Side chains at a minibinder interface with an EIIA protein

The surface covered by this binder ran along one helix of the target and spread onto the neighbouring loops, strands and part of another helix, mixing nonpolar side chains with charges of both signs. The target was the EIIA 2 protein of a phosphoenolpyruvate-dependent sugar phosphotransferase system from Lactobacillaceae, possibly a single domain of it. All structures and binding outcomes described here were predicted by computation, not measured.

Target sequence: MTVVEEALDPNAIVVNSSAKSKDEVLKELIHQLALAGKVSDEAGFLKDVYVRESEGVTGIGNGVSIPHGRSVSVSEPAVAIATLTTPVEWESLDDEKISIVILFAVTDSTEGAQDHLKMLSEFAKKLGDDDVLDSLKAAQSVHEVIAAFE

Starting minibinder, 77 residues: MKELYESLMSQDLSDEFKRDLRFAYKRYLRIVEEMKDESGSDEEFQERKKIFTALMERLVLDALKFTKKKAERERNN

Predicted starting complex, target first:
Amino acid sequence: MTVVEEALDPNAIVVNSSAKSKDEVLKELIHQLALAGKVSDEAGFLKDVYVRESEGVTGIGNGVSIPHGRSVSVSEPAVAIATLTTPVEWESLDDEKISIVILFAVTDSTEGAQDHLKMLSEFAKKLGDDDVLDSLKAAQSVHEVIAAFE
Amino acid sequence: MKELYESLMSQDLSDEFKRDLRFAYKRYLRIVEEMKDESGSDEEFQERKKIFTALMERLVLDALKFTKKKAERERNN
């Protein structure tokens, strides 16, 4: 089982989300992380995510964005994923709308920094693979989303 | 990524940050080798590497900003 597979929580994966904006997607994913016990203050974490959004684009092209936040509100590192039925506007390296959102929650501590970096680097490797992106775009179930990273 | 790594290692930054930066760079190099072995052509490898490098440099710069903000708060206390 890869580092990526270990980091994925089926309960934090939303397939065919009806969200229609960046704000709606982020709130939805943060809520799922809160229900999973990973985030303690949803509004606080959302603000921390927007701080990072203001520092550089998180849309990486091909309809994928990778928002992230380092926050005291994160109790343990986590990943939440949404696939969207309707692409949304998002600041990106290209001018394409976003249909896949991968939200990274990072703890506000120096402990475990290398473990966080290990997780983030393995996700970054997978997201550079066109076959992975194609599988994510085609996924119709939580299982298919998880399988795309296998 | 080599240029960013060498630039940051030459700066007066905390030992903790430099330790984590070395870890990140070591992982970067290992993953690039994996991509080279897994890619079906040099062109595919270079395209994957380009995307991966951009993402890794963003992660390093975010970590640098966090470390600088933490150091400023501690200095002001």

The binder met the target with its second and third helices. Each mutant was made from, and compared with, the best design up to that point, called the reference. Initially this was the starting design.

The first mutant carried F23K in helix 2, where the binder's Phe23 lay against the target's Gln114 and Leu117. The modelled interface deteriorated sharply, and no reliable bound arrangement emerged. A flexible, charged lysine was probably a poor substitute for the ring that covered the target's leucine.

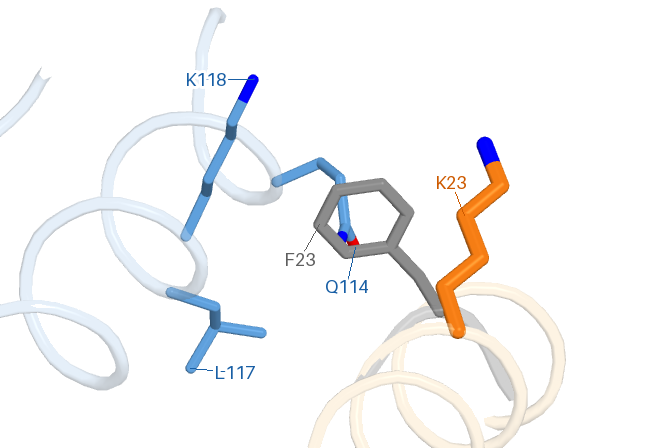
F23K beside the target's Gln114, Leu117 and Lys118, with the old side chain gray, the new one orange and target residues blue. Throughout, dashed lines are the polar contacts of just the one model drawn; some don't hold up in repeat predictions, and the text doesn't count them.

R48V and K70F were combined in helix 3. The binder's Arg48 had formed a salt bridge with the target's Asp129, while its Lys70 only grazed the target's Thr110. This pair caused a large deterioration of the modelled interface, leaving the binder's placement uncertain. Losing the charge pair may have mattered, but the replacements could not be judged separately.

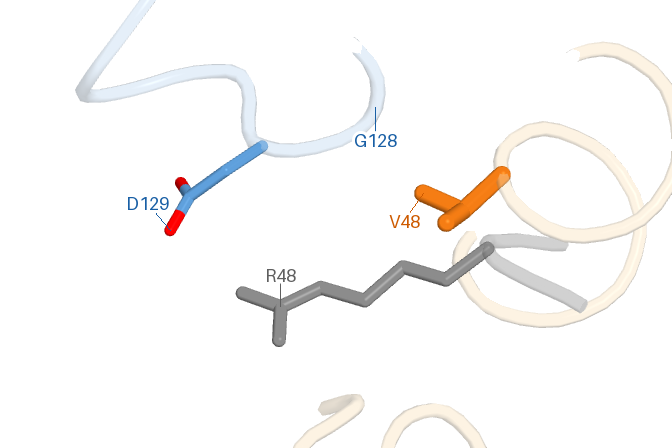
R48V near the target's Gly128 and Asp129.

Another mutant joined F23A to D62I. The binder's Phe23 covered the target's Gln114 and Leu117, and its Asp62, in helix 3, paired with the target's Arg52 and hydrogen-bonded to His68, though close to the like-charged Glu55. The modelled interface deteriorated severely, with no dependable binding geometry. Alanine offers little surface and isoleucine cannot make those polar bonds, so both sites plausibly suffered.

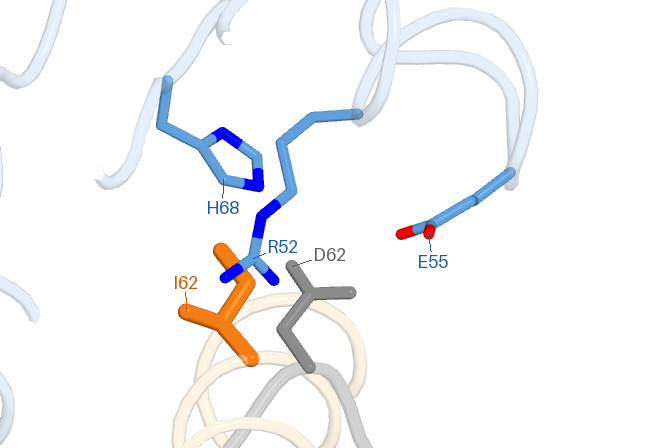
D62I among the target's Arg52, Glu55 and His68.

L55A and R58M changed neighbouring turns of helix 3. The binder's Leu55 had rested on the target's Ile60 and Ala124, and its Arg58 had hydrogen-bonded to the target's backbone at Val57. Here the modelled interface improved greatly. The new Ala55 still touched the target's Ala124, while the new Met58 lay across the target's Val57, Thr58, Ile60, Ile66 and Leu93. The binder's Ile51 also reached the target's Ile60. Methionine probably suited this largely nonpolar patch better than arginine, and alanine may have made room, although neither was tested alone. Both were carried into the new reference.

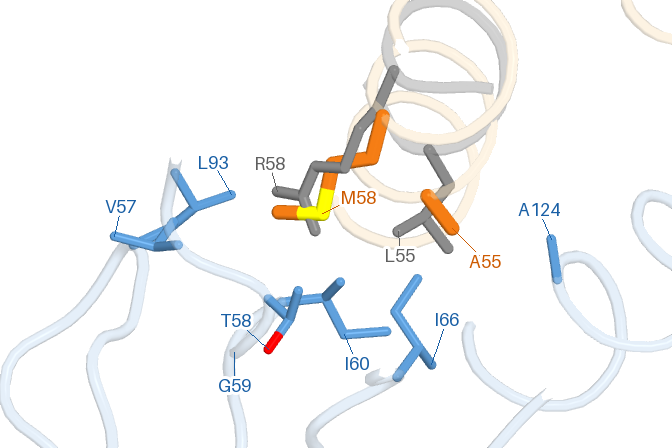
R58M and L55A with the target's Val57, Ile60, Ile66, Leu93 and Ala124.

On this background F23K was tried again, removing the ring from the target's Gln114 and Leu117. The result was a steep deterioration of the modelled interface. The binder's Lys23 touched only Gln114 of that pair, its Asp20 lost a hydrogen bond to the same glutamine, and its Arg27 lost bonds to the target's Ser121 and Glu122. Uncovering the leucine seemed to loosen this whole stretch of helix 2.

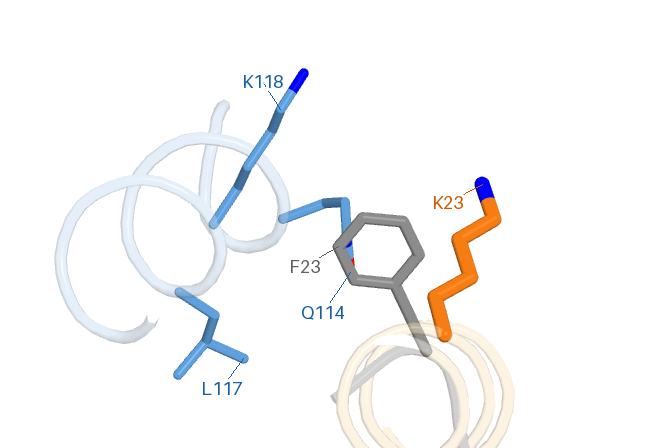
F23K with the target's Gln114, Leu117 and Lys118.

E38W replaced a helix 2 glutamate that formed a salt bridge with the target's Lys125. The modelled interface deteriorated greatly, and the binder could not be placed with confidence. The lost charge, the bulk of tryptophan, or both may have been responsible.

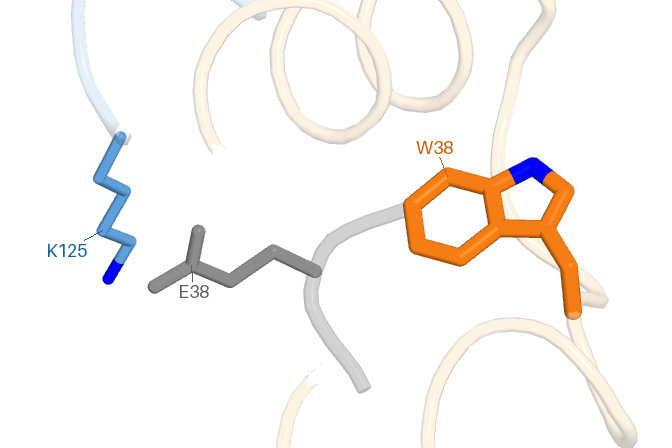
E38W near the target's Lys125, with the mutant laid onto the reference's pose.

D20Q came together with R48Y. In the reference, the binder's Asp20 hydrogen-bonded to the target's Gln114, and its Arg48 touched the target's Gly128 and paired with Asp129. A large deterioration of the modelled interface followed, with no trustworthy complex to inspect. Glutamine can still form hydrogen bonds whereas tyrosine cannot supply a positive charge, which cast some suspicion on R48Y without isolating it.

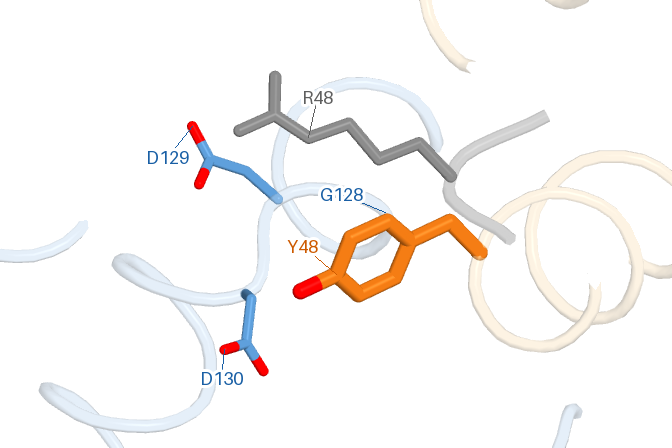
R48Y beside the target's Gly128, Asp129 and Asp130.

D20F and F23K were then paired, replacing the aspartate bonded to the target's Gln114 and the ring lying on Gln114 and Leu117. The modelled interface improved. The new Phe20 settled on the target's Ala113 and Leu117, and the binder's Ala24 and Arg27 also gained contact with that leucine, while its Lys23 only skimmed the surface. Since F23K alone had been harmful on the same background, the rescue belonged to D20F. Apparently this patch needed nonpolar cover, which could come from either turn of the helix. The double mutant became the reference.

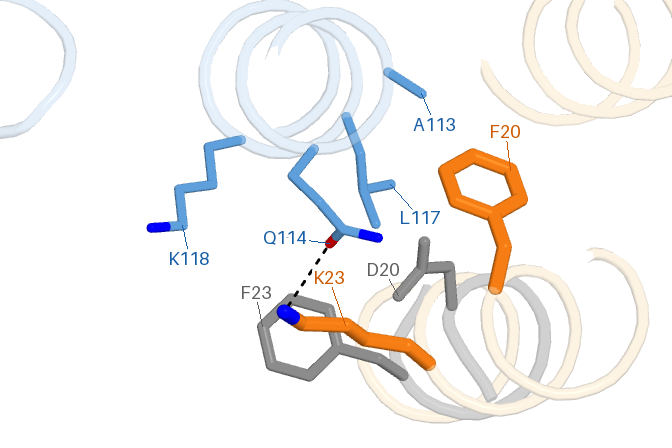
D20F and F23K facing the target's Ala113, Gln114, Leu117 and Lys118.

T67F altered a helix 3 threonine that had no lasting contact with the target. With this replacement the modelled interface improved by a wide margin. The new Phe67 reached the target's Thr110 and Ala113, and the binder's Phe66 and Phe20 gained contact with the target's Thr110 and Gln114, respectively. The larger ring probably spanned a gap that threonine could not, extending the nonpolar cluster. Phe67 was kept in the reference.

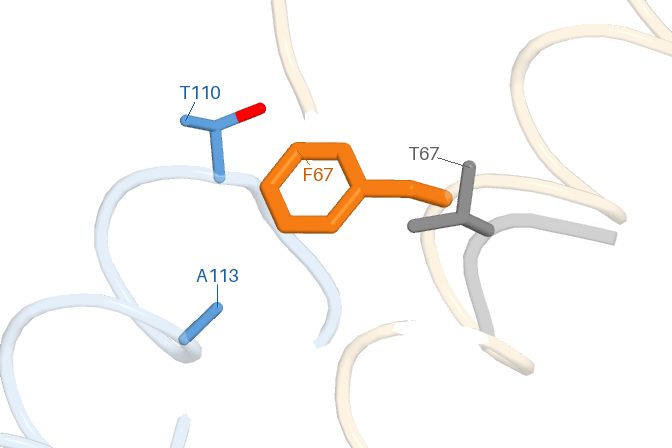
T67F beside the target's Thr110 and Ala113.

M35I in helix 2 was combined with I51F in helix 3. The binder's Met35 had leaned on the target's Lys125, and its Ile51 on the target's Ile60 and Gly128. The modelled interface deteriorated heavily, and no convincing bound position was found. Both replacements remained hydrophobic, suggesting a problem of shape at one site or both.

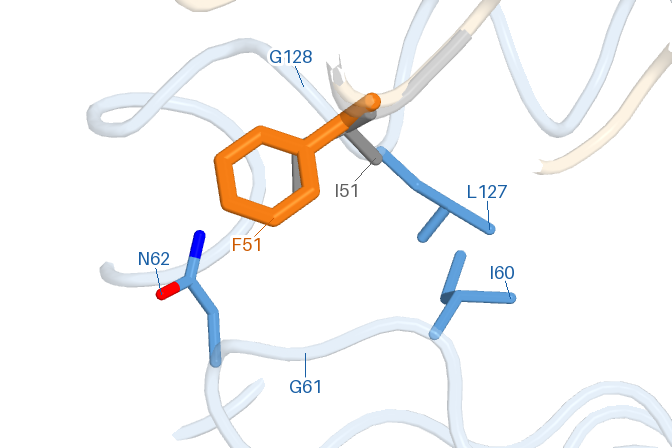
I51F, laid onto the reference's pose, near the target's Ile60, Asn62, Leu127 and Gly128.

F20R and D62Q replaced the ring on the target's Ala113, Gln114 and Leu117 and the carboxylate beside its Arg52 and His68. Together they made the modelled interface deteriorate drastically, leaving the binding geometry unresolved. Putting a charge on the nonpolar patch and neutralizing a salt bridge partner were both plausible causes.

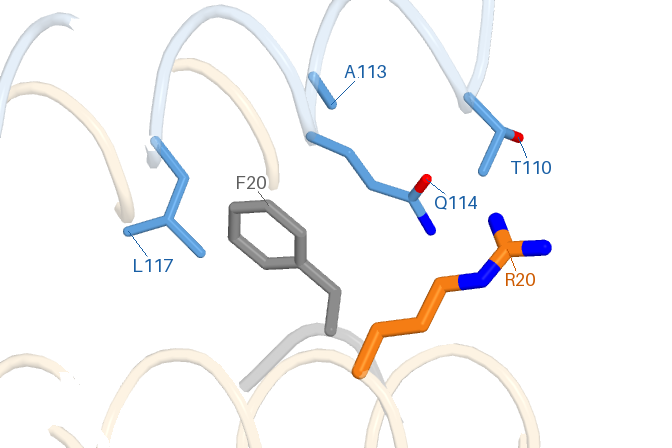
F20R, superimposed on the reference's pose, with the target's Thr110, Ala113, Gln114 and Leu117.

K23R exchanged the lysine that brushed the target's Gln114 and Leu117. The modelled interface was essentially unchanged. The new Arg23 lay against both residues and hydrogen-bonded to the glutamine, but perhaps added little with the binder's Phe20 already covering the patch. The reference kept Lys23.

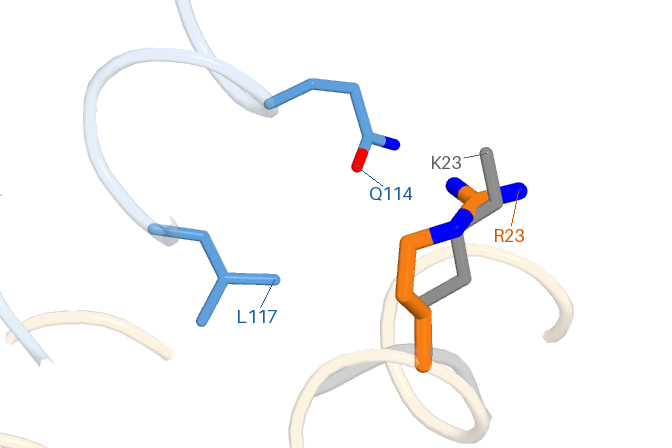
K23R next to the target's Gln114 and Leu117.

E47K reversed the charge of a helix 3 residue with no persistent target contact. The modelled interface held about level. The new Lys47 formed a salt bridge with the target's Asp130, the binder's Arg48 regained one with the target's Asp129, and its Ile51 reached the target's Gly61 and Leu127. These added contacts did not explain the flat result, and the replacement was not retained.

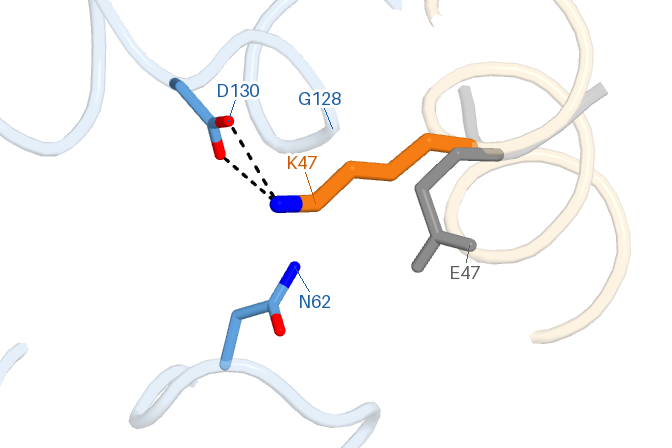
E47K near the target's Asn62, Gly128 and Asp130.

R48W and F66Y lay far apart on helix 3. The binder's Arg48 had touched the target's Gly128 and Asp129, and its Phe66 the target's Arg70, Asp108, Ser109 and Thr110. In this mutant the modelled interface deteriorated. The tryptophan and tyrosine hydrogen-bonded to the target's backbone at Lys125 and Thr110, respectively, but the binder's Arg30 and Glu38 lost their salt bridges to the target's Glu122 and Lys125. The new bonds may not have repaid those losses.

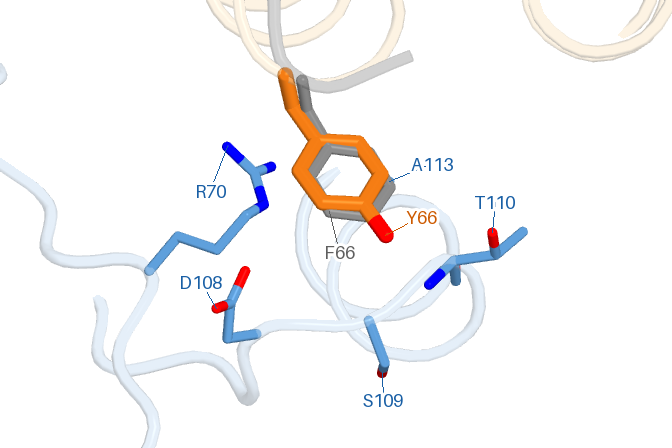
F66Y among the target's Arg70, Asp108, Ser109 and Thr110.

F66V and F67D replaced adjacent rings, the first lying on the target's Arg70 and Asp108 through Thr110, the second on its Thr110 and Ala113. The outcome was a deterioration of the modelled interface. The binder's Val66 reached only the target's Arg70, and its Asp67 made no stable contact. Although the binder's Met58 regained the target's Val57 and Thr58, the smaller side chains probably left too much surface uncovered.

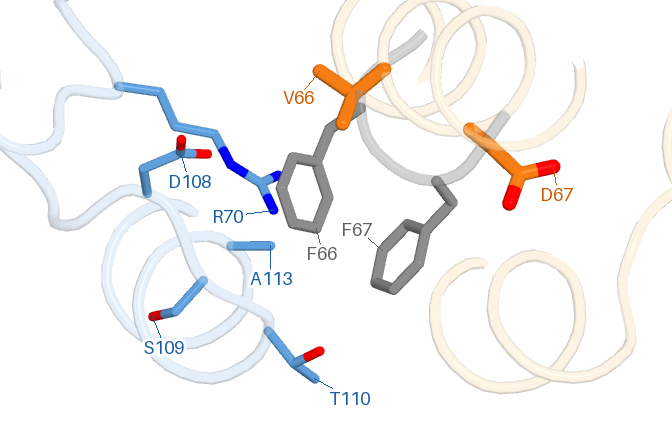
F66V and F67D with the target's Arg70, Asp108, Ser109, Thr110 and Ala113.

F20D restored the starting aspartate in place of the ring on the target's Ala113, Gln114 and Leu117. The modelled interface deteriorated sharply. Of those residues the aspartate touched only Gln114, and the binder's Ala24 and Arg27 both came away from the target's Leu117, though its Ala63 gained contact there. This supported the inference that the patch needed a ring from binder position 20 or 23.

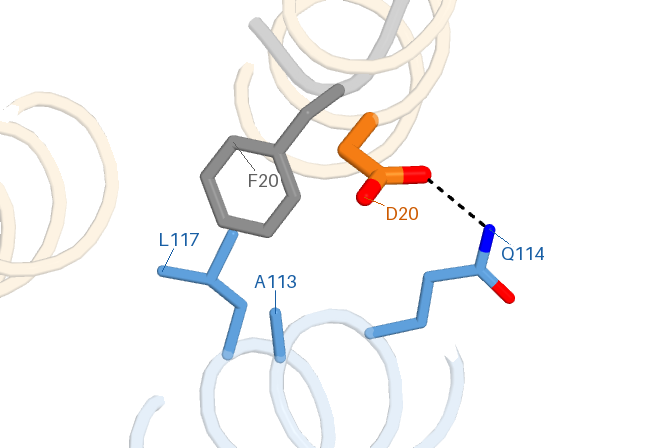
F20D opposite the target's Ala113, Gln114 and Leu117.

D62R and F66R changed the aspartate paired with the target's Arg52 and the ring resting on its Arg70 and Asp108 through Thr110. The modelled interface underwent a large deterioration, and no reliable placement remained. Repulsion was a likely cause, since each new arginine would have faced an arginine of the target.

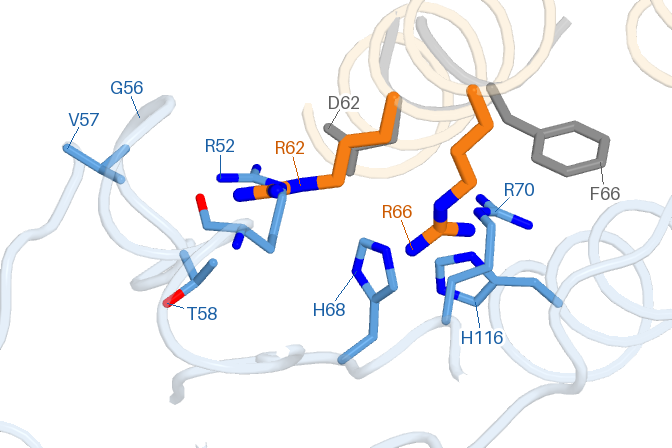
F66R and D62R, laid onto the reference's pose, near the target's Arg52, His68, Arg70 and His116.

The best design overall was therefore the reference carrying D20F, F23K, L55A, R58M and T67F. Its modelled interface was confidently predicted and greatly improved over that of the start.

Final sequence: MKELYESLMSQDLSDEFKRFLRKAYKRYLRIVEEMKDESGSDEEFQERKKIFTAAMEMLVLDALKFFKKKAERERNN

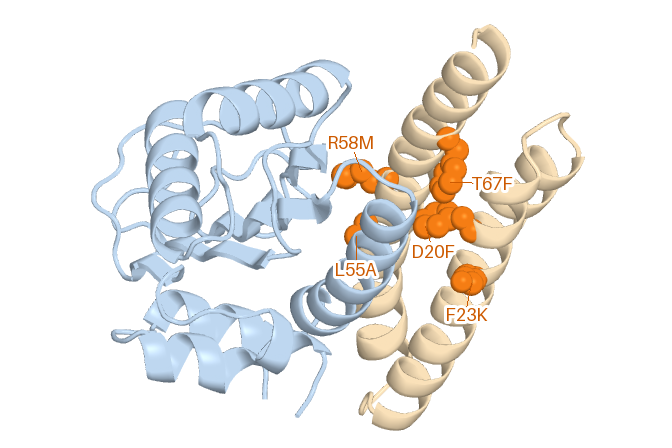
The whole final complex, with the target pale blue, the binder pale orange and the side chains that differ from the start as orange spheres.

Taken together, the predictions favored aromatic cover for the target's Thr110, Ala113 and Leu117, with the clearest evidence for phenylalanine at binder positions 20 and 67. Binder position 23 accepted lysine or arginine when Phe20 was present, but lysine was poorly tolerated without it. Near the target's Ile60, the predictions favored a small residue at binder position 55 together with methionine at 58.

Around these patches, they favored keeping the binder's Glu38 opposite the target's Lys125. On the weaker evidence of paired replacements, they also favored keeping the binder's Asp62 opposite the target's Arg52, along with its own Met35, Arg48, Ile51 and Phe66. The choices to avoid for predicted binding were leaving the target's Leu117 without a ring, trading charged partners for bulky aromatics, shrinking the rings at binder positions 66 and 67 together, and pointing positive charges at the target's Arg52 and Arg70.